# Fitting a nanobody to a VapC ribonuclease

How does a binder cover exposed hydrophobic side chains when charged groups lie right beside them? This largely helical site on a VapC toxin family PIN domain ribonuclease from Acidobacteriota mixes leucines with aspartate and glutamate. Burying a leucine is generally favorable, but taking water away from a carboxylate is costly unless a polar partner replaces it. All structures and binding effects described here are computed, and none is measured.

Target sequence: MSKWVLDSSAILAALQGEPGAERVEAVIGNSQASAVNIAEVFTKLAEAGQLNKHVLDDFYSLGIEIIDFDTDQARKTAELRPVTKHLGLSLGDRSCLALAMLTKATAVTADGAWKKITFCKVDVIR

Starting nanobody: DVQLVESGGGSVQAGGSLRLSCAASGKTSSIKIMGWFRQAPGKEREGVAAGSRFTGNTYYADSVKGRFTVSLDNAENTVYLQMNSLKPEDTALYYCAAIPGLLVGLGSPENVDYWGQGTQVTVSS

A model of the two together, with the target as the first chain:
């Protein structure tokens, strides 16, 4: 099982070469991401006019295991709302954390607000 | 903070070969995509070939597939373009390009973060 679950901000940092990208690159081939977070990433690519077959094939070669969003994840995502409300985390953020908890993995993010999370392991890349 | 220096351009007869190289220096650890664009007189700059240091994937424009080969030397931070079976229509100023991200969009010069100054390739019939 992968020890790393990437949120959208971590994936985008790696794709765009933002600060902290190298920490994501080190684990990206042994990582998972929720399909919810992948949708966010693909949305950004689509907004930039880059969501095409060549880009997608290259993306898939990075080795991120994309995990379908199921009912168990949906319940966990909802359960996380009360304990994360003060951090302003989106549905996508909570989907990432839910997957990380269910798989006992470290969640990887570029969002500093996640430093305050205590209910699972979090690696803030910058 | 990244400098790209091309070399290997020149003049050659049709059917000949040339090998371009481009060495990157500076803060190169973030550079994962290196490649080549070209601009012929009176035409827009177009993507030619690119390679990823991260995935090993390569991309080629249709007009050069089978004739050109891009390769990277990660230890030397250098990208090469081997150009075989050259045609007069390959005459152009060839630019090295570098992108710090993991995905490359050939044919989209606005996505390129760093450019070299260019090296001239002239193919006579």

Residues are numbered sequentially along each chain, without an antibody numbering scheme. At the start, all three of the nanobody's binding loops reach the target: CDR1 through Lys32, CDR2 through Phe54 and Asn57, and CDR3 chiefly through Leu102 and Leu103. Every edit is made on the nanobody, and each mutant is compared with the baseline, the best design so far.

## Gly101→Glu

What happens when a CDR3 glycine acquires an acidic side chain?

Result: The mutant ranks far worse and is dropped. Gly101 only grazes target residues Ala14 through Gly17, and with glutamate no reliable binding pose emerges. There may be too little room for a side chain, and nearby target Glu18 may repel the charge.

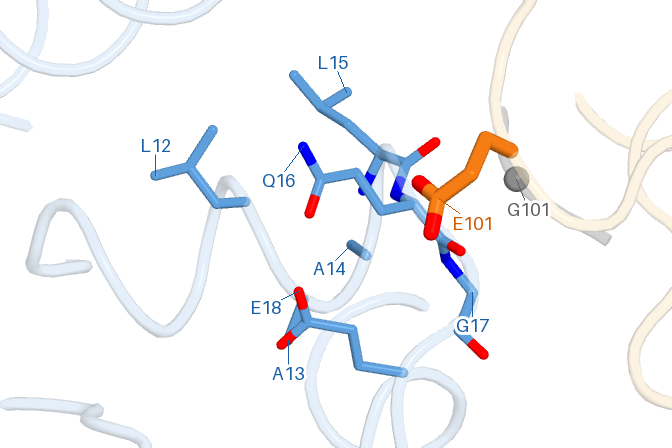
Gly101→Glu is overlaid on the earlier pose near target Leu12 through Glu18, with the old residue gray, the new one orange and the target blue. Each close-up shows one of several predicted models, with close polar atoms joined by dashes; a bond that most other predictions lack is treated as absent in the text.

## Leu102→Tyr

Can tyrosine stand in for this CDR3 leucine?

Result: Predicted affinity is far lower, so leucine stays. Leu102 nestles against target Ala14, Leu15, Glu25 and Leu62, and its backbone hydrogen-bonds to that of Leu15. The mutant cannot be placed with confidence, which suggests that this space suits a compact branched group better than a long, flat one.

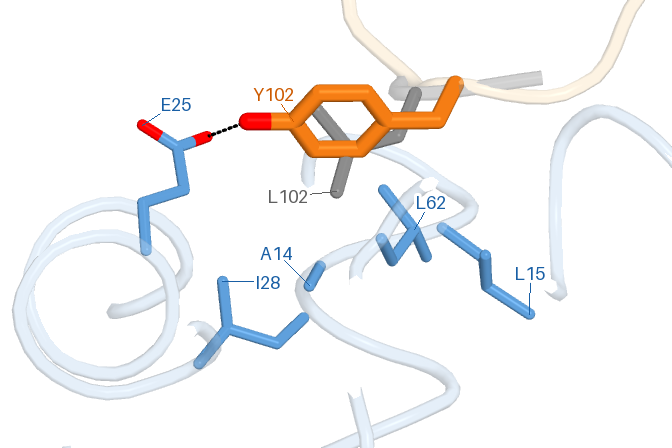
Leu102→Tyr is shown with target Ala14, Leu15, Glu25, Ile28 and Leu62.

## Lys32→Tyr and Leu102→Phe

How does the design fare with new aromatic rings in both CDR1 and CDR3?

Result: It underperforms in silico by a wide margin, and neither edit is kept. In the baseline, Lys32 forms a salt bridge with target Glu25, which Leu102 also touches. The mutant has no dependable pose. Lost charge pairing or added bulk could be responsible, and the paired edits cannot separate the two.

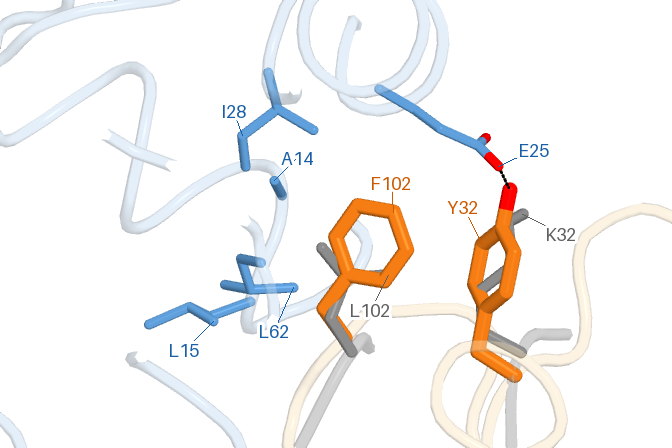
Lys32→Tyr and Leu102→Phe appear with target Ala14, Leu15, Glu25, Ile28 and Leu62.

## Ser30→Ala

Does removing a hydroxyl from CDR1 matter?

Result: The ranking is essentially unchanged, and the starting design remains the baseline. Neither serine nor alanine makes lasting contact with the target, so the hydroxyl appears to have little role at the interface.

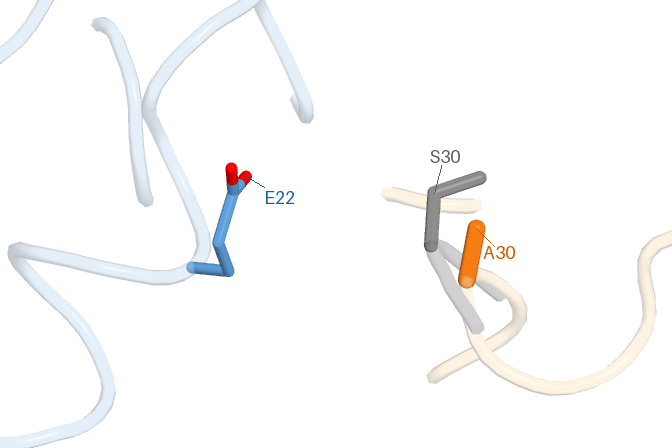
Ser30→Ala is shown with target Glu22.

## Gly107→Phe

What does a large ring do in place of this CDR3 glycine?

Result: The mutant ranks better, and Phe107 enters the baseline. Neither residue touches the target consistently, so contacts do not explain the gain. Phenylalanine might restrict the shapes the loop can adopt.

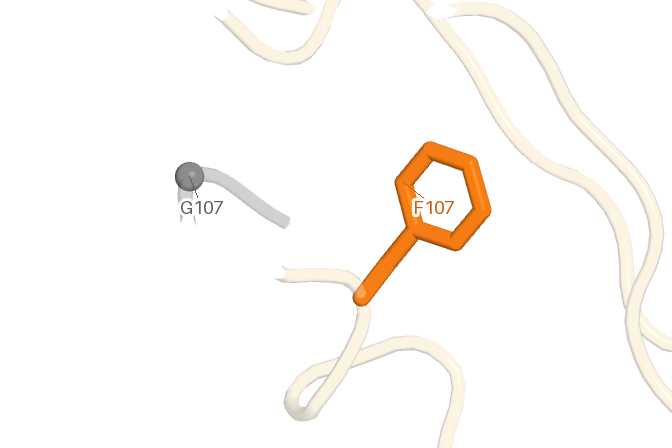
Gly107→Phe is shown with the earlier binder overlaid on the mutant's pose and no target residue close enough to draw.

## Val104→Pro

How does CDR3 respond to the rigidity of proline?

Result: The edit is computed to be unfavorable and is set aside. The backbone of Val104 hydrogen-bonds to target Asp58, whereas proline merely rests against that residue. Proline has no amide hydrogen to donate, a likely cost that a new contact between binder Leu106 and target Leu45 does not offset.

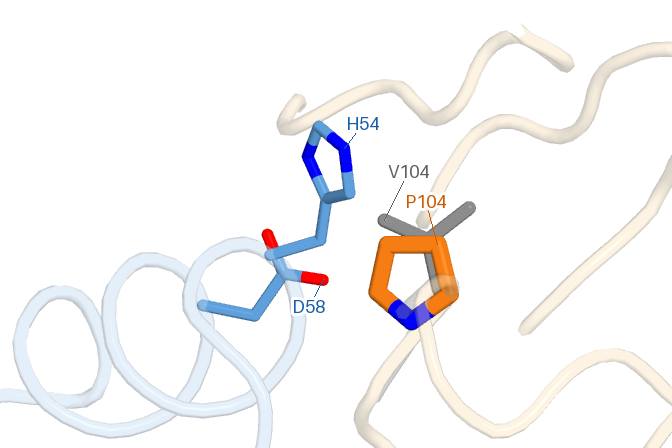
Val104→Pro appears beside target His54 and Asp58.

## Gly105→Ala

What is the effect of adding a methyl group one position along?

Result: Predicted affinity is higher, and Ala105 joins Phe107 in the baseline. Alanine preserves glycine's backbone hydrogen bond to target Asp58 while adding packing against His54, Val55 and Asp58. The methyl seems to fill space along this target helix without disturbing the polar pairing.

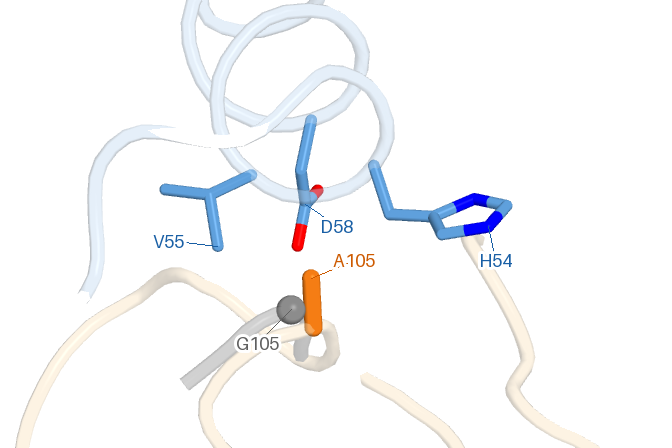
Gly105→Ala is shown with target His54, Val55 and Asp58.

## Leu106→Gly

What follows when the next CDR3 side chain is removed?

Result: This mutant ranks worse, so Leu106 is retained. Leucine lies against target Gln50 and Val55, while glycine only brushes Gln50. Binder Leu103 also loses contact with target Phe59, and binder Ala105 with target His54, suggesting that Leu106 helps hold its neighbors in place.

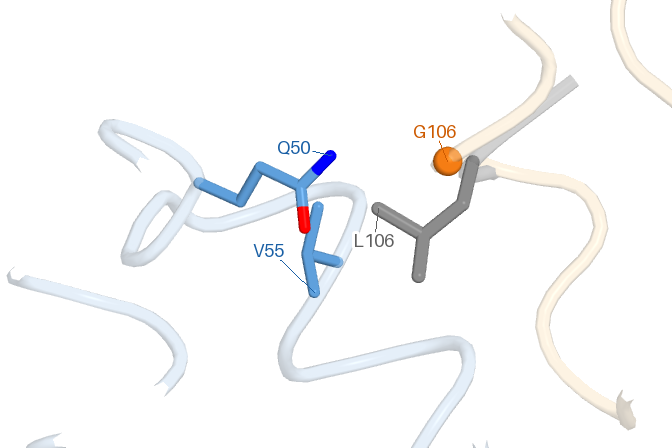
Leu106→Gly appears with target Gln50 and Val55.

## Leu102→Arg

Does a positive charge suit this position, given its neighbor Glu25 on the target?

Result: The edit is computed to be strongly unfavorable and is discarded. In this baseline, Leu102 contacts target Ala14, Glu25 and Leu62, but the arginine mutant yields no trustworthy pose. Like tyrosine and phenylalanine, arginine is larger than leucine, so poor fit is a plausible shared cause. Burying a charge may add to the cost.

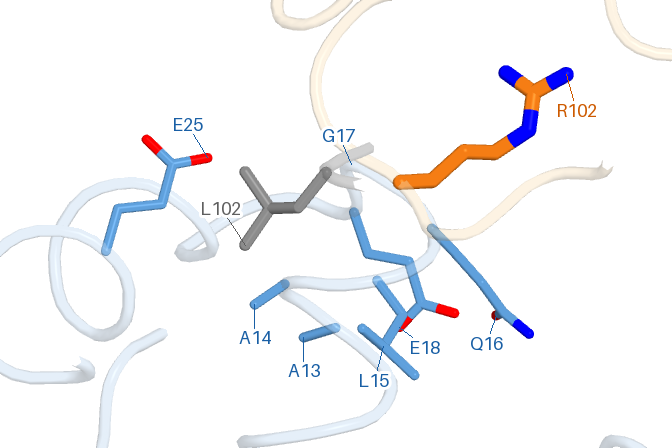
Leu102→Arg is overlaid on the earlier pose near target Ala13 through Glu18 and Glu25.

## Phe54→Ile

Can a branched hydrophobic side chain replace the ring in CDR2?

Result: The mutant ranks far worse, leaving the baseline as it is. Phe54 spans target Glu25, Ile28 and Leu62, whereas isoleucine scarcely reaches Glu25. Elsewhere, binder Lys32 gains a salt bridge to target Glu22 and packing against Glu25, and binder Leu102 gains a backbone hydrogen bond with target Ala14. These apparently cannot make up for the ring's reach.

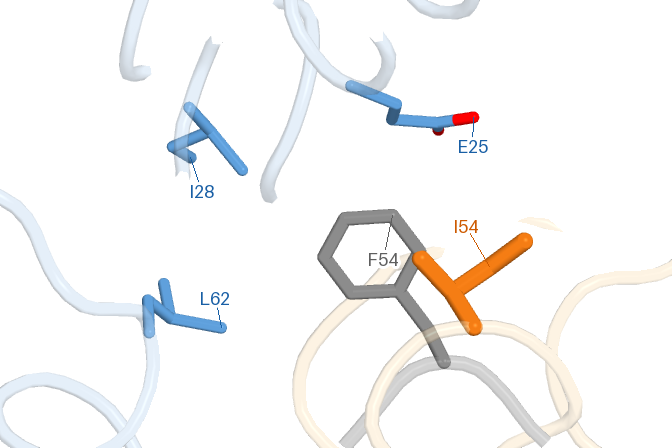
Phe54→Ile is shown with target Glu25, Ile28 and Leu62.

## Pro100→Arg

How does arginine fare earlier in CDR3?

Result: It outperforms the baseline in silico and is carried forward. Pro100 lightly touches target Leu15, Gln16 and Gly17. Arginine skims only Gly17, while binder Lys32 gains packing against target Glu25. No new salt bridge appears, and the contacts explain little. General attraction to the acidic surface or a less constrained backbone could contribute.

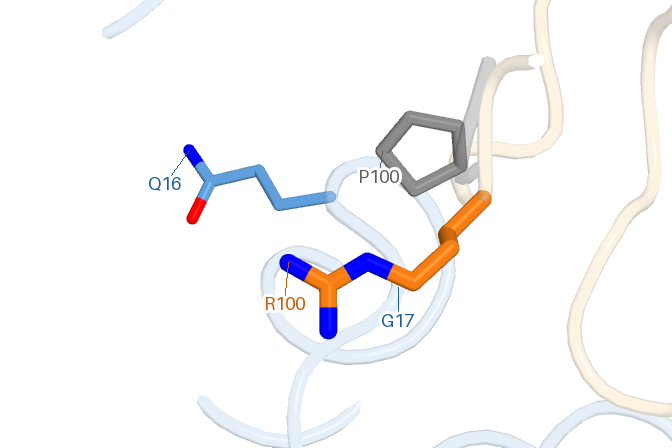
Pro100→Arg appears near target Gln16 and Gly17.

## Val104→Pro beside Ala105

What does proline do now that the baseline contains Ala105 and Arg100?

Result: Predicted affinity is much lower, and valine stays. Proline again trades the backbone hydrogen bond to target Asp58 for simple packing, and this time binder Ala105 also loses its packing against Asp58. That added disruption may account for the larger penalty.

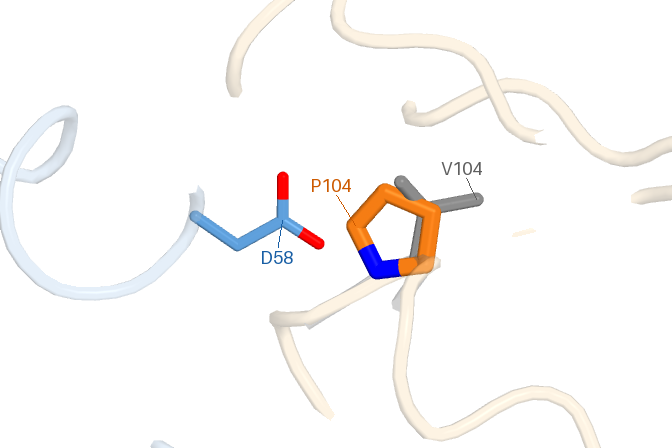
Val104→Pro is shown beside target Asp58.

## Ile33→Val

Does shortening this CDR1 side chain by one carbon change anything?

Result: The mutant ranks about level with the baseline and is not adopted. Neither residue engages the target steadily. The backbone hydrogen bond between binder Leu102 and target Leu15 disappears, with no evident cost.

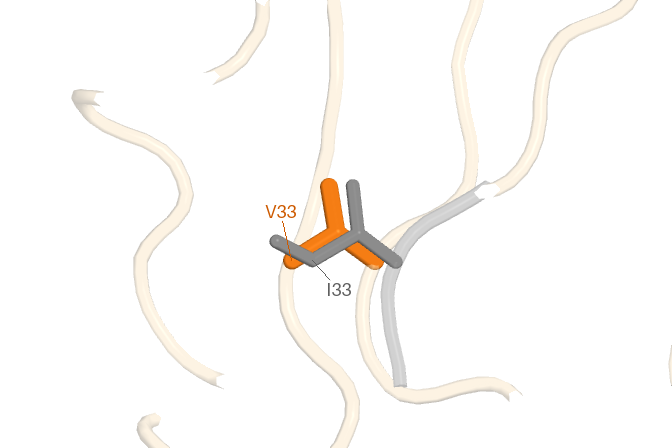
Ile33→Val is shown with no target residue near enough to draw.

## Ile33→Val and Ser108→Leu

What if the same edit comes with a new leucine in CDR3?

Result: The pair is computed to be favorable, and both edits enter the baseline. Ser108 has no persistent target contact, but Leu108 leans against target Gln50, and binder Asn111 gains a hydrogen bond to that glutamine. Val33 still makes no steady contact, and the bond between binder Leu102 and target Leu15 is again lost. Because Ile33→Val alone is neutral, Leu108 probably supplies the gain, though it is not tested without Val33.

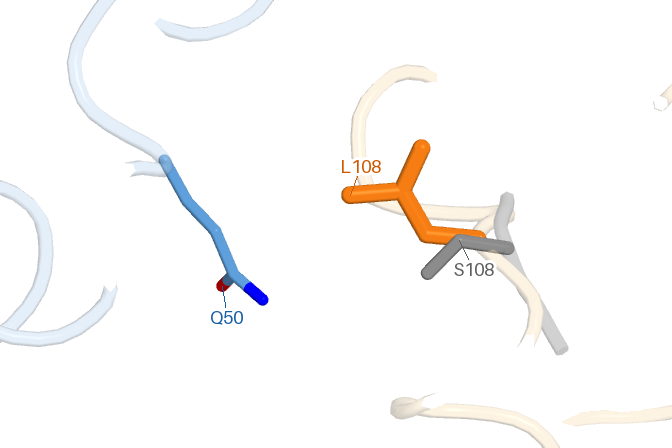
Ser108→Leu appears with target Gln50.

## Asn57→Gln

What happens when this CDR2 amide extends one carbon farther?

Result: The mutant underperforms in silico, so asparagine remains. Asn57 hydrogen-bonds to target Asp58 and Ser61, while glutamine makes only glancing contact with them. Since the functional group is the same, the longer side chain probably misplaces it.

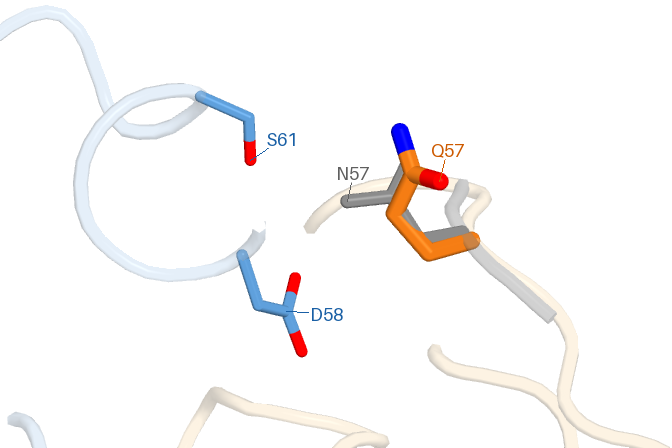
Asn57→Gln is shown with target Asp58 and Ser61.

## The resulting design

The best design overall combines Ile33→Val, Pro100→Arg, Gly105→Ala, Gly107→Phe and Ser108→Leu. It ranks far better than the starting nanobody, and its interface is predicted with confidence.

Final sequence: DVQLVESGGGSVQAGGSLRLSCAASGKTSSIKVMGWFRQAPGKEREGVAAGSRFTGNTYYADSVKGRFTVSLDNAENTVYLQMNSLKPEDTALYYCAAIRGLLVALFLPENVDYWGQGTQVTVSS

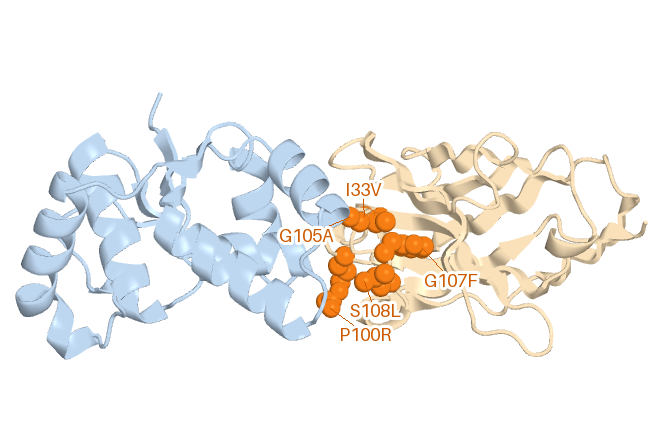
The whole final complex is shown with the target pale blue, the binder pale orange and the side chains that differ from the start as orange spheres.

## What this target wants from a binder

The predictions favor a closely fitted hydrophobic center. The binder's aromatic Phe54 and its Leu102 and Leu103 converge on target Leu62, with Leu103 also covering target Leu15 and Phe59. The neighboring acids receive polar partners: target Glu25 pairs with binder Lys32, and target Asp58 with the short amide of Asn57 and the backbone at binder positions 104 and 105. The roles of Lys32 and Leu103 rest on modelled contacts, since neither is edited alone.

Around that center, the predictions favor added nonpolar contact, with alanine at binder position 105 and leucines at 106 and 108 facing the target's Gln50, His54 and Val55 region. They also favor Arg100 and Phe107, for less clear reasons. They disfavor glutamate at 101, larger side chains at 102, proline at 104, glycine at 106, isoleucine in place of the ring at 54, and a longer amide at 57.